Q: The target is a DUF3572 family protein from Rhodospirillales: MKQEQAETLALQALSFLVEDEDRLDRFLALSGLDQNDLRDRIADPAFLGGVLDHILGHEPDLLDFAAAADIDPTVVLRARATLPGVNPDW

The starting nanobody, numbered sequentially along its chain, is: DVQLVESGGGLVQPGGSLRLSCAASGFLLILFTMGWFRQAPGKEREFIGAIYWYPGTTYYAISERGRFTISRDNSKNTLYLQMNSLRPEDTAVYYCAAASLYLKDLRPPESYKYWGQGTLVTVSS

A: All structures and binding outcomes here are computed predictions, not measurements.

Q: What does K104→S + K113→E do to the nanobody?

A: The modelled interface deteriorates sharply, with no reliable pose. These CDR3 lysines only graze the target, K104 at A69 and D70, K113 at E19. Losing positive charge near two acidic residues may be the cost.

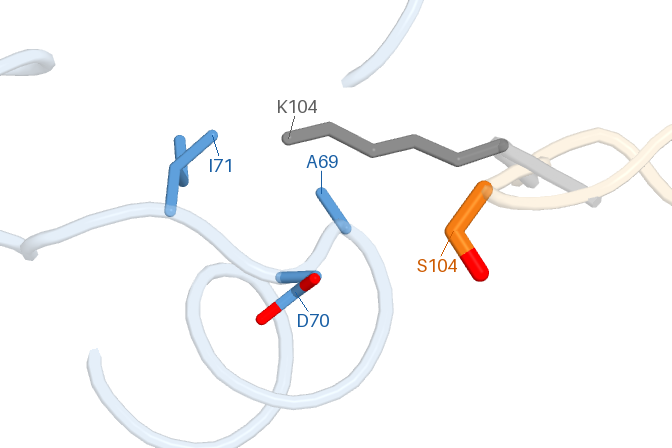
K104→S is laid onto the earlier pose beside target A69 and D70, with the old side chain gray, the new one orange and target residues blue. These views use one predicted model apiece and draw its polar contacts as dashes; the text goes by what most predictions agree on, which may be fewer bonds.

Q: And Y102→M + K104→R?

A: It ranks far lower than the start and cannot be placed confidently. Binder Y102, in CDR3, lies against target helix residues Q12, S15, F16, E19, A68 and A69, and hydrogen-bonds to E19. Flexible methionine probably cannot replace that broad ring, though R104 may contribute.

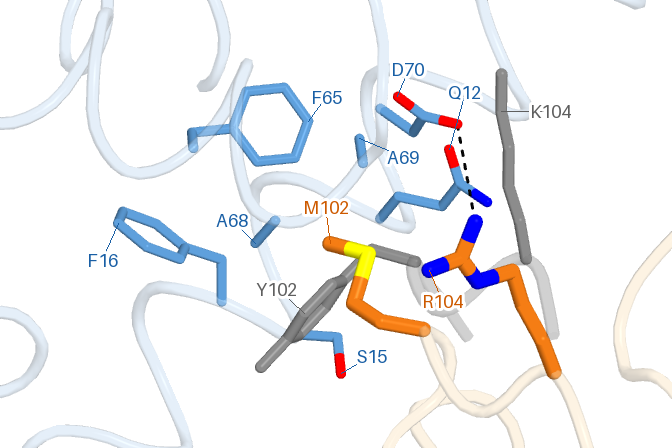
Y102→M + K104→R is shown with target Q12, F16, A68 and D70.

Q: How about P55→E + Y102→W?

A: Binding is predicted to weaken greatly, and no dependable pose emerges. Tryptophan is aromatic but may be too bulky for tyrosine's site. In CDR2, P55 just brushes target E4, which a glutamate could repel.

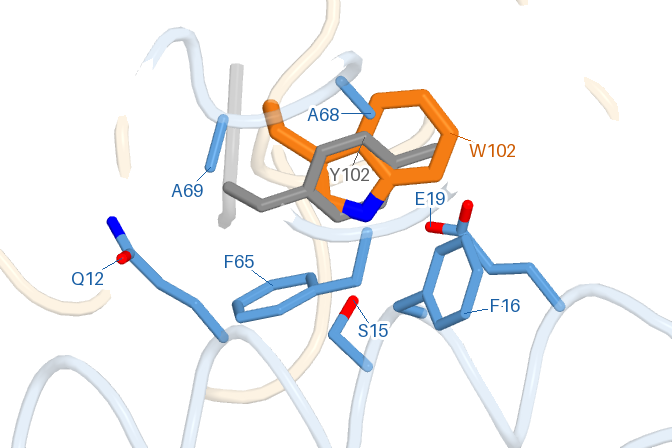
Y102→W appears among target Q12, S15, F16 and E19.

Q: What about L28→M + Y54→N + Y102→R?

A: The modelled interaction gets much weaker, leaving the pose uncertain. Besides Y102's contacts, this disturbs L28's packing from CDR1 against target L38 and R39, and Y54's hydrogen bond to target E7 and contact with L11. Their shares cannot be separated.

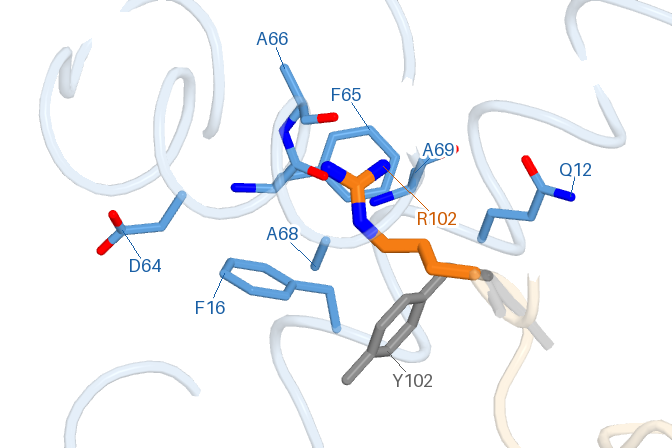
Y102→R is laid onto the earlier pose near target Q12, F16 and F65.

Q: What comes of L31→T + Y54→M + L101→N?

A: It ranks lower. Binder L31 covers target L11, L14, S15, V18 and I42, whereas threonine reaches only S15. Binder N101 hydrogen-bonds to target Q12 and S15 but leaves L11, and M54 trades target E7 and L11 for T8. New hydrogen bonds apparently do not repay the lost hydrophobic packing.

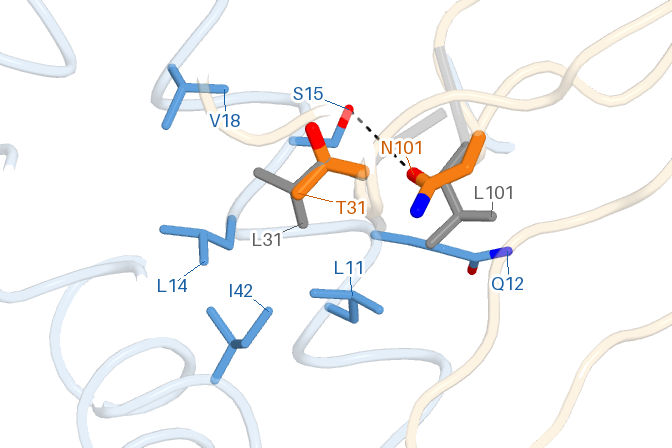
L31→T + L101→N is shown with target L11, Q12, S15 and V18.

Q: And L28→Q + K104→R?

A: This is predicted to be very harmful, with no settled pose, so the start remains the working design. Polar glutamine may suit target L38 less than leucine does, but the arginine could also be responsible.

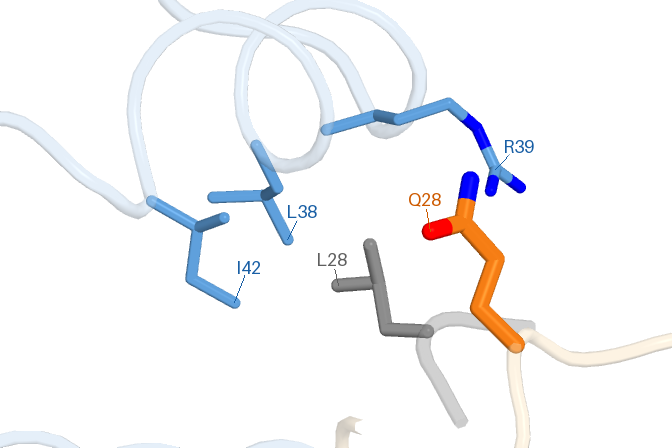
L28→Q is laid onto the earlier pose by target L38, R39 and I42.

Q: What does Y54→H + K104→P + L106→I do?

A: The modelled interface improves, and this becomes the working design. Binder P104 rests against target A69 and D70, which lysine hardly reaches, and may stiffen CDR3. H54 keeps target L11 but loses the E7 bond, I106 makes no stable contact, and binder I30 gains target L11. No single mutation can take the credit.

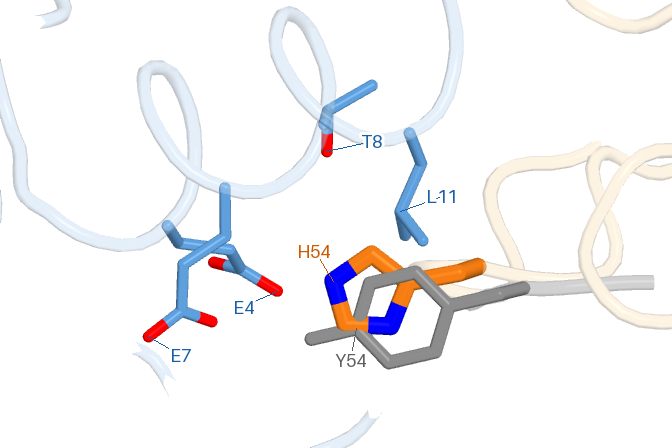
Y54→H appears beside target E7, T8 and L11.

Q: How does I30→R + S100→A + D105→N fare?

A: It ranks far lower, without a trustworthy pose. Beforehand, I30 touches target L11 and I42, S100 hydrogen-bonds to target E19, and D105 has no lasting contact. Either those interactions or the loop's shape could be at stake.

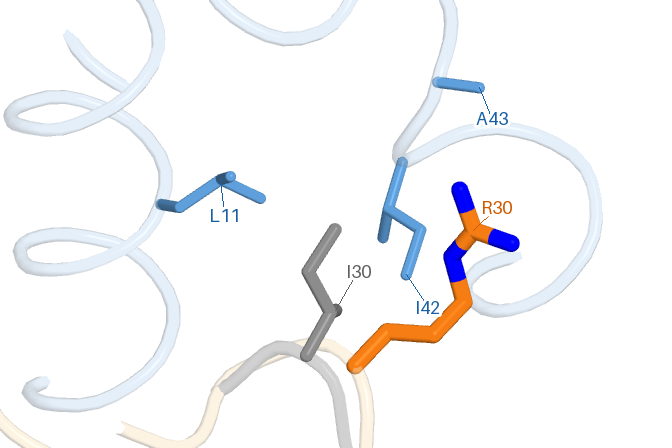
I30→R is shown with target L11, I42 and A43.

Q: And F32→Y + S100→A?

A: The pair is predicted to strengthen binding and is carried forward. Unlike F32, Y32 in CDR1 touches and hydrogen-bonds to target E19, while A100 packs against E19 in place of serine's bond. The new hydroxyl plausibly takes over that job. Binder Y102 loses its own E19 bond, and F27 and L28 lose target Q35 and I42, respectively.

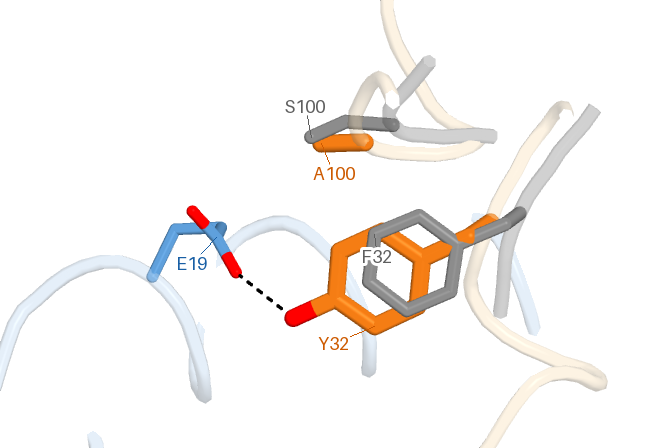
F32→Y + S100→A is drawn around target E19.

Q: What about Y102→F + P104→K?

A: The modelled interface deteriorates badly. Binder F102 retains tyrosine's contacts, and K104 forms a salt bridge with target D70 but leaves A69. The contacts hardly explain so large a drop; the missing hydroxyl or proline's rigidity may matter.

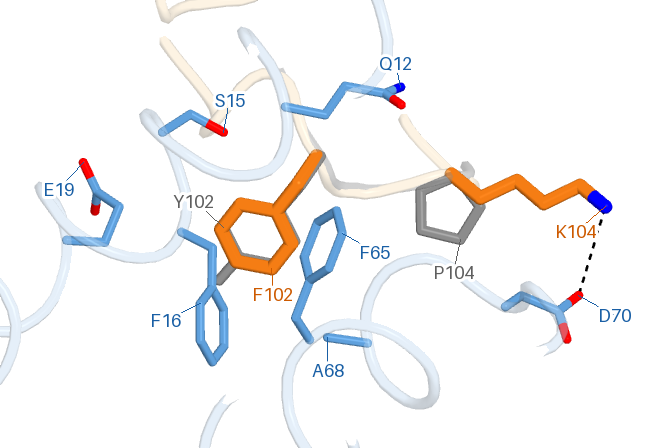
Y102→F + P104→K appears with target F16, E19, F65 and D70.

Q: What happens with P104→D + Y114→N?

A: Predicted binding weakens severely, and the pose becomes unreliable. Aspartate puts negative charge near target D70, possibly repelling it, while asparagine removes a CDR3 ring that skims target E19.

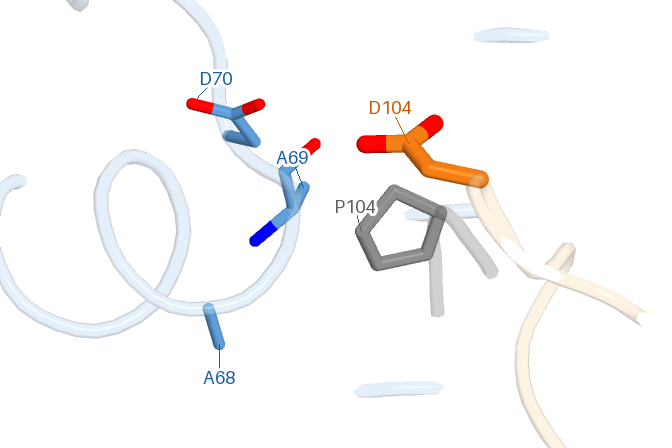
P104→D is laid onto the earlier pose near target A69 and D70.

Q: And W53→Q + P104→K + I106→L?

A: It ranks lower. Binder K104 again touches target D70 without A69, and Y32 loses its packing against target E19. Positions 53 and 106 have no steady contact either way, so losing proline is a likely cause.

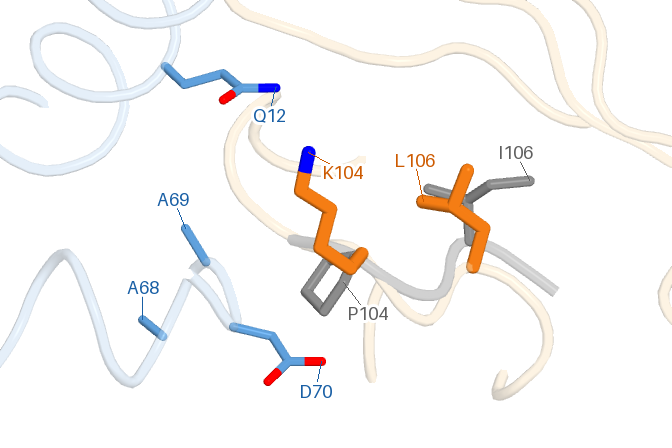
P104→K + I106→L is shown with target Q12, A69 and D70.

Q: What does I30→R + T33→I give?

A: The modelled interaction gets stronger, and both join the working design. R30 keeps target I42 and exchanges L11 for A43, while I33 makes no stable contact. Binder L28 gains target L38 and I42, and Y114 gains a hydrogen bond to target E19. With R30 and A100 both accommodated, round eight's drop may reflect D105→N or that particular combination.

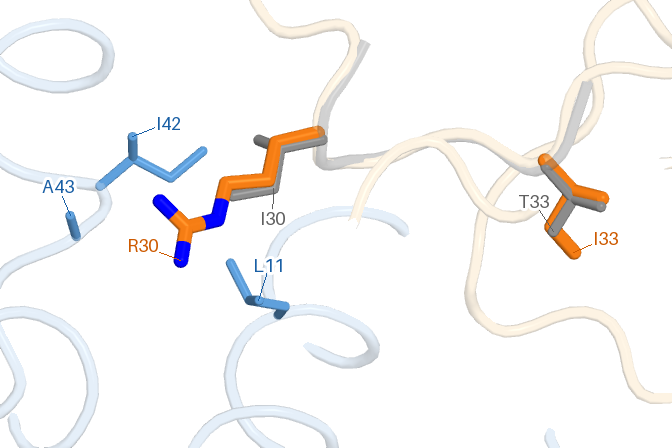
I30→R + T33→I appears with target L11, I42 and A43.

Q: How about F27→Y + Y32→H + Y114→N?

A: This is predicted to be very harmful. Y27 hydrogen-bonds to the backbone of target Q35, but H32 and N114 both lose hold of target E19. Removing two tyrosines from that glutamate probably outweighs the gains elsewhere.

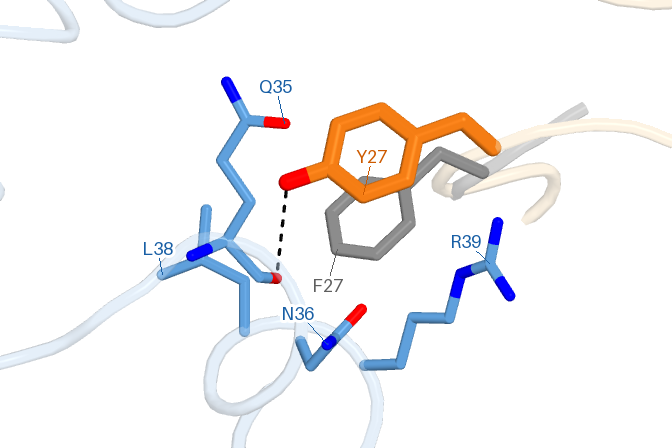
F27→Y is shown beside target Q35, L38 and R39.

Q: And R30→V + Y52→I + A99→I?

A: It is predicted to be harmless, ranking about level, and the working design stays. V30 keeps target I42 but loses A43, suggesting that arginine is not essential. Binder positions 52 and 99 make no steady contact before or after.

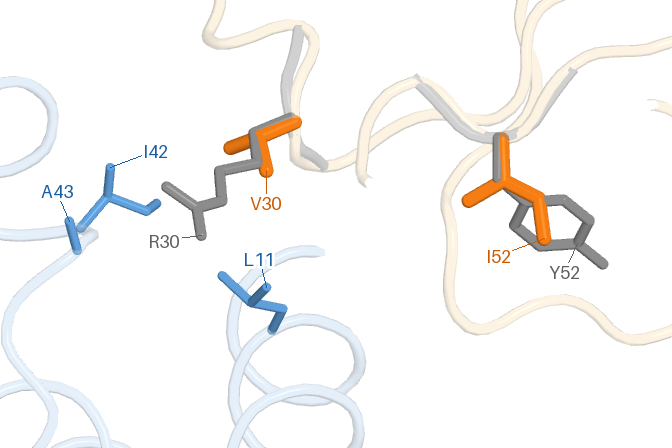
R30→V + Y52→I is drawn with target L11, I42 and A43.

Q: What comes of F27→W + Y102→M?

A: The modelled interaction gets far weaker, with no convincing pose. F27 only grazes target R39, whereas Y102 spans target Q12, S15, F16, F65, A68 and A69. Losing that tyrosine is the likelier cause, though it is not isolated.

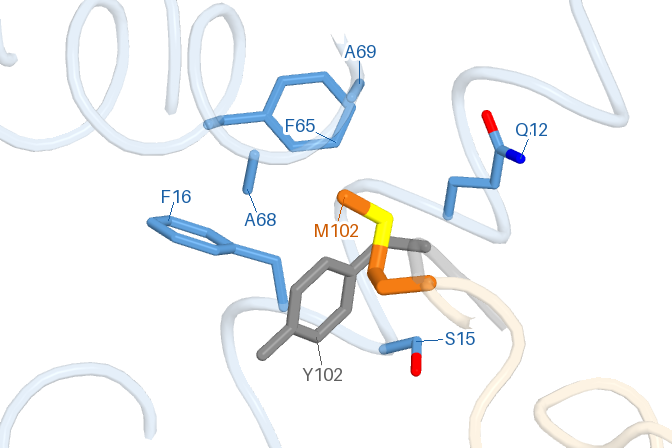
Y102→M appears among target S15, F16, F65 and A68.

Q: And P55→S + L103→N + R107→Y?

A: It ranks higher and becomes the working design. None of these positions steadily touches the target before or after, so the effect is presumably indirect. Binder H54 gains a hydrogen bond to target T8 and contact with L11, L101 gains a backbone hydrogen bond to target S15, and R30 loses target A43.

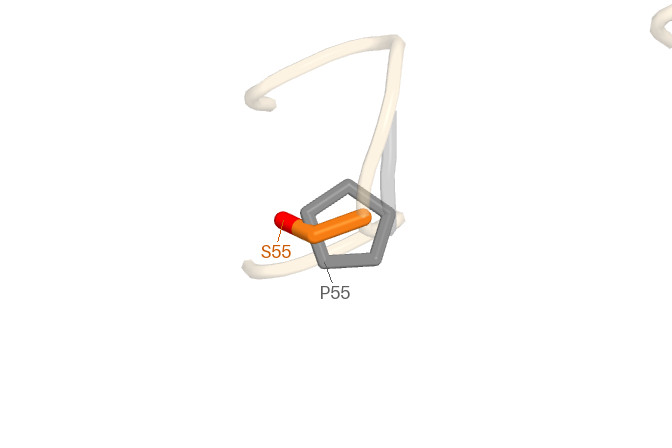
P55→S is shown with no target residue close enough to draw.

Q: Which design is best overall?

A: That last one, which ranks far above the start and has a confidently predicted interface. It carries I30→R + F32→Y + T33→I + Y54→H + P55→S + S100→A + L103→N + K104→P + L106→I + R107→Y.

Its sequence is: DVQLVESGGGLVQPGGSLRLSCAASGFLLRLYIMGWFRQAPGKEREFIGAIYWHSGTTYYAISERGRFTISRDNSKNTLYLQMNSLRPEDTAVYYCAAAALYNPDIYPPESYKYWGQGTLVTVSS

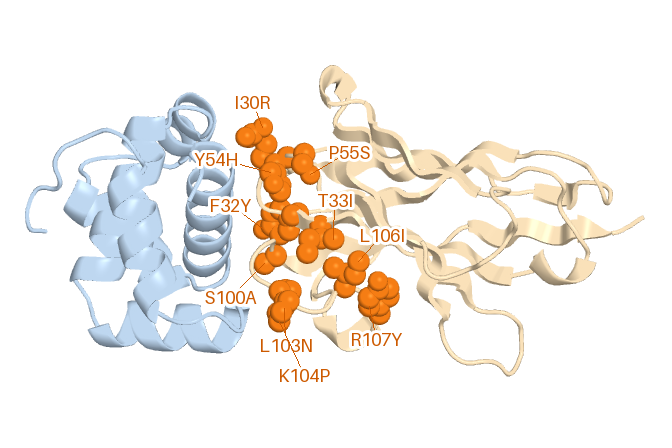
The final complex shows the target in pale blue and the binder in pale orange, with side chains that differ from the start as orange spheres.

Q: What does this target want from a binder?

A: The predictions favor hydrophobic cover for its helices: binder L31 over target L11, L14, V18 and I42, L101 against target L11 and Q12, and L28 against target L38 and R39. They favor tyrosine at binder 102, across target F16, F65 and A68, and proline at 104, beside target A69 and D70. Target E19 is best surrounded by hydrogen-bond donors and positive charge, here binder Y32 and Y114 and a salt bridge from K113. Binder position 30 is more tolerant, reaching target I42 as isoleucine, valine or arginine.

The predictions argue against making those leucines polar, replacing Y102 even with another aromatic, stripping the tyrosines from target E19, or putting acidic side chains near target E19 or D70. Since every round combines mutations, these preferences remain inferences.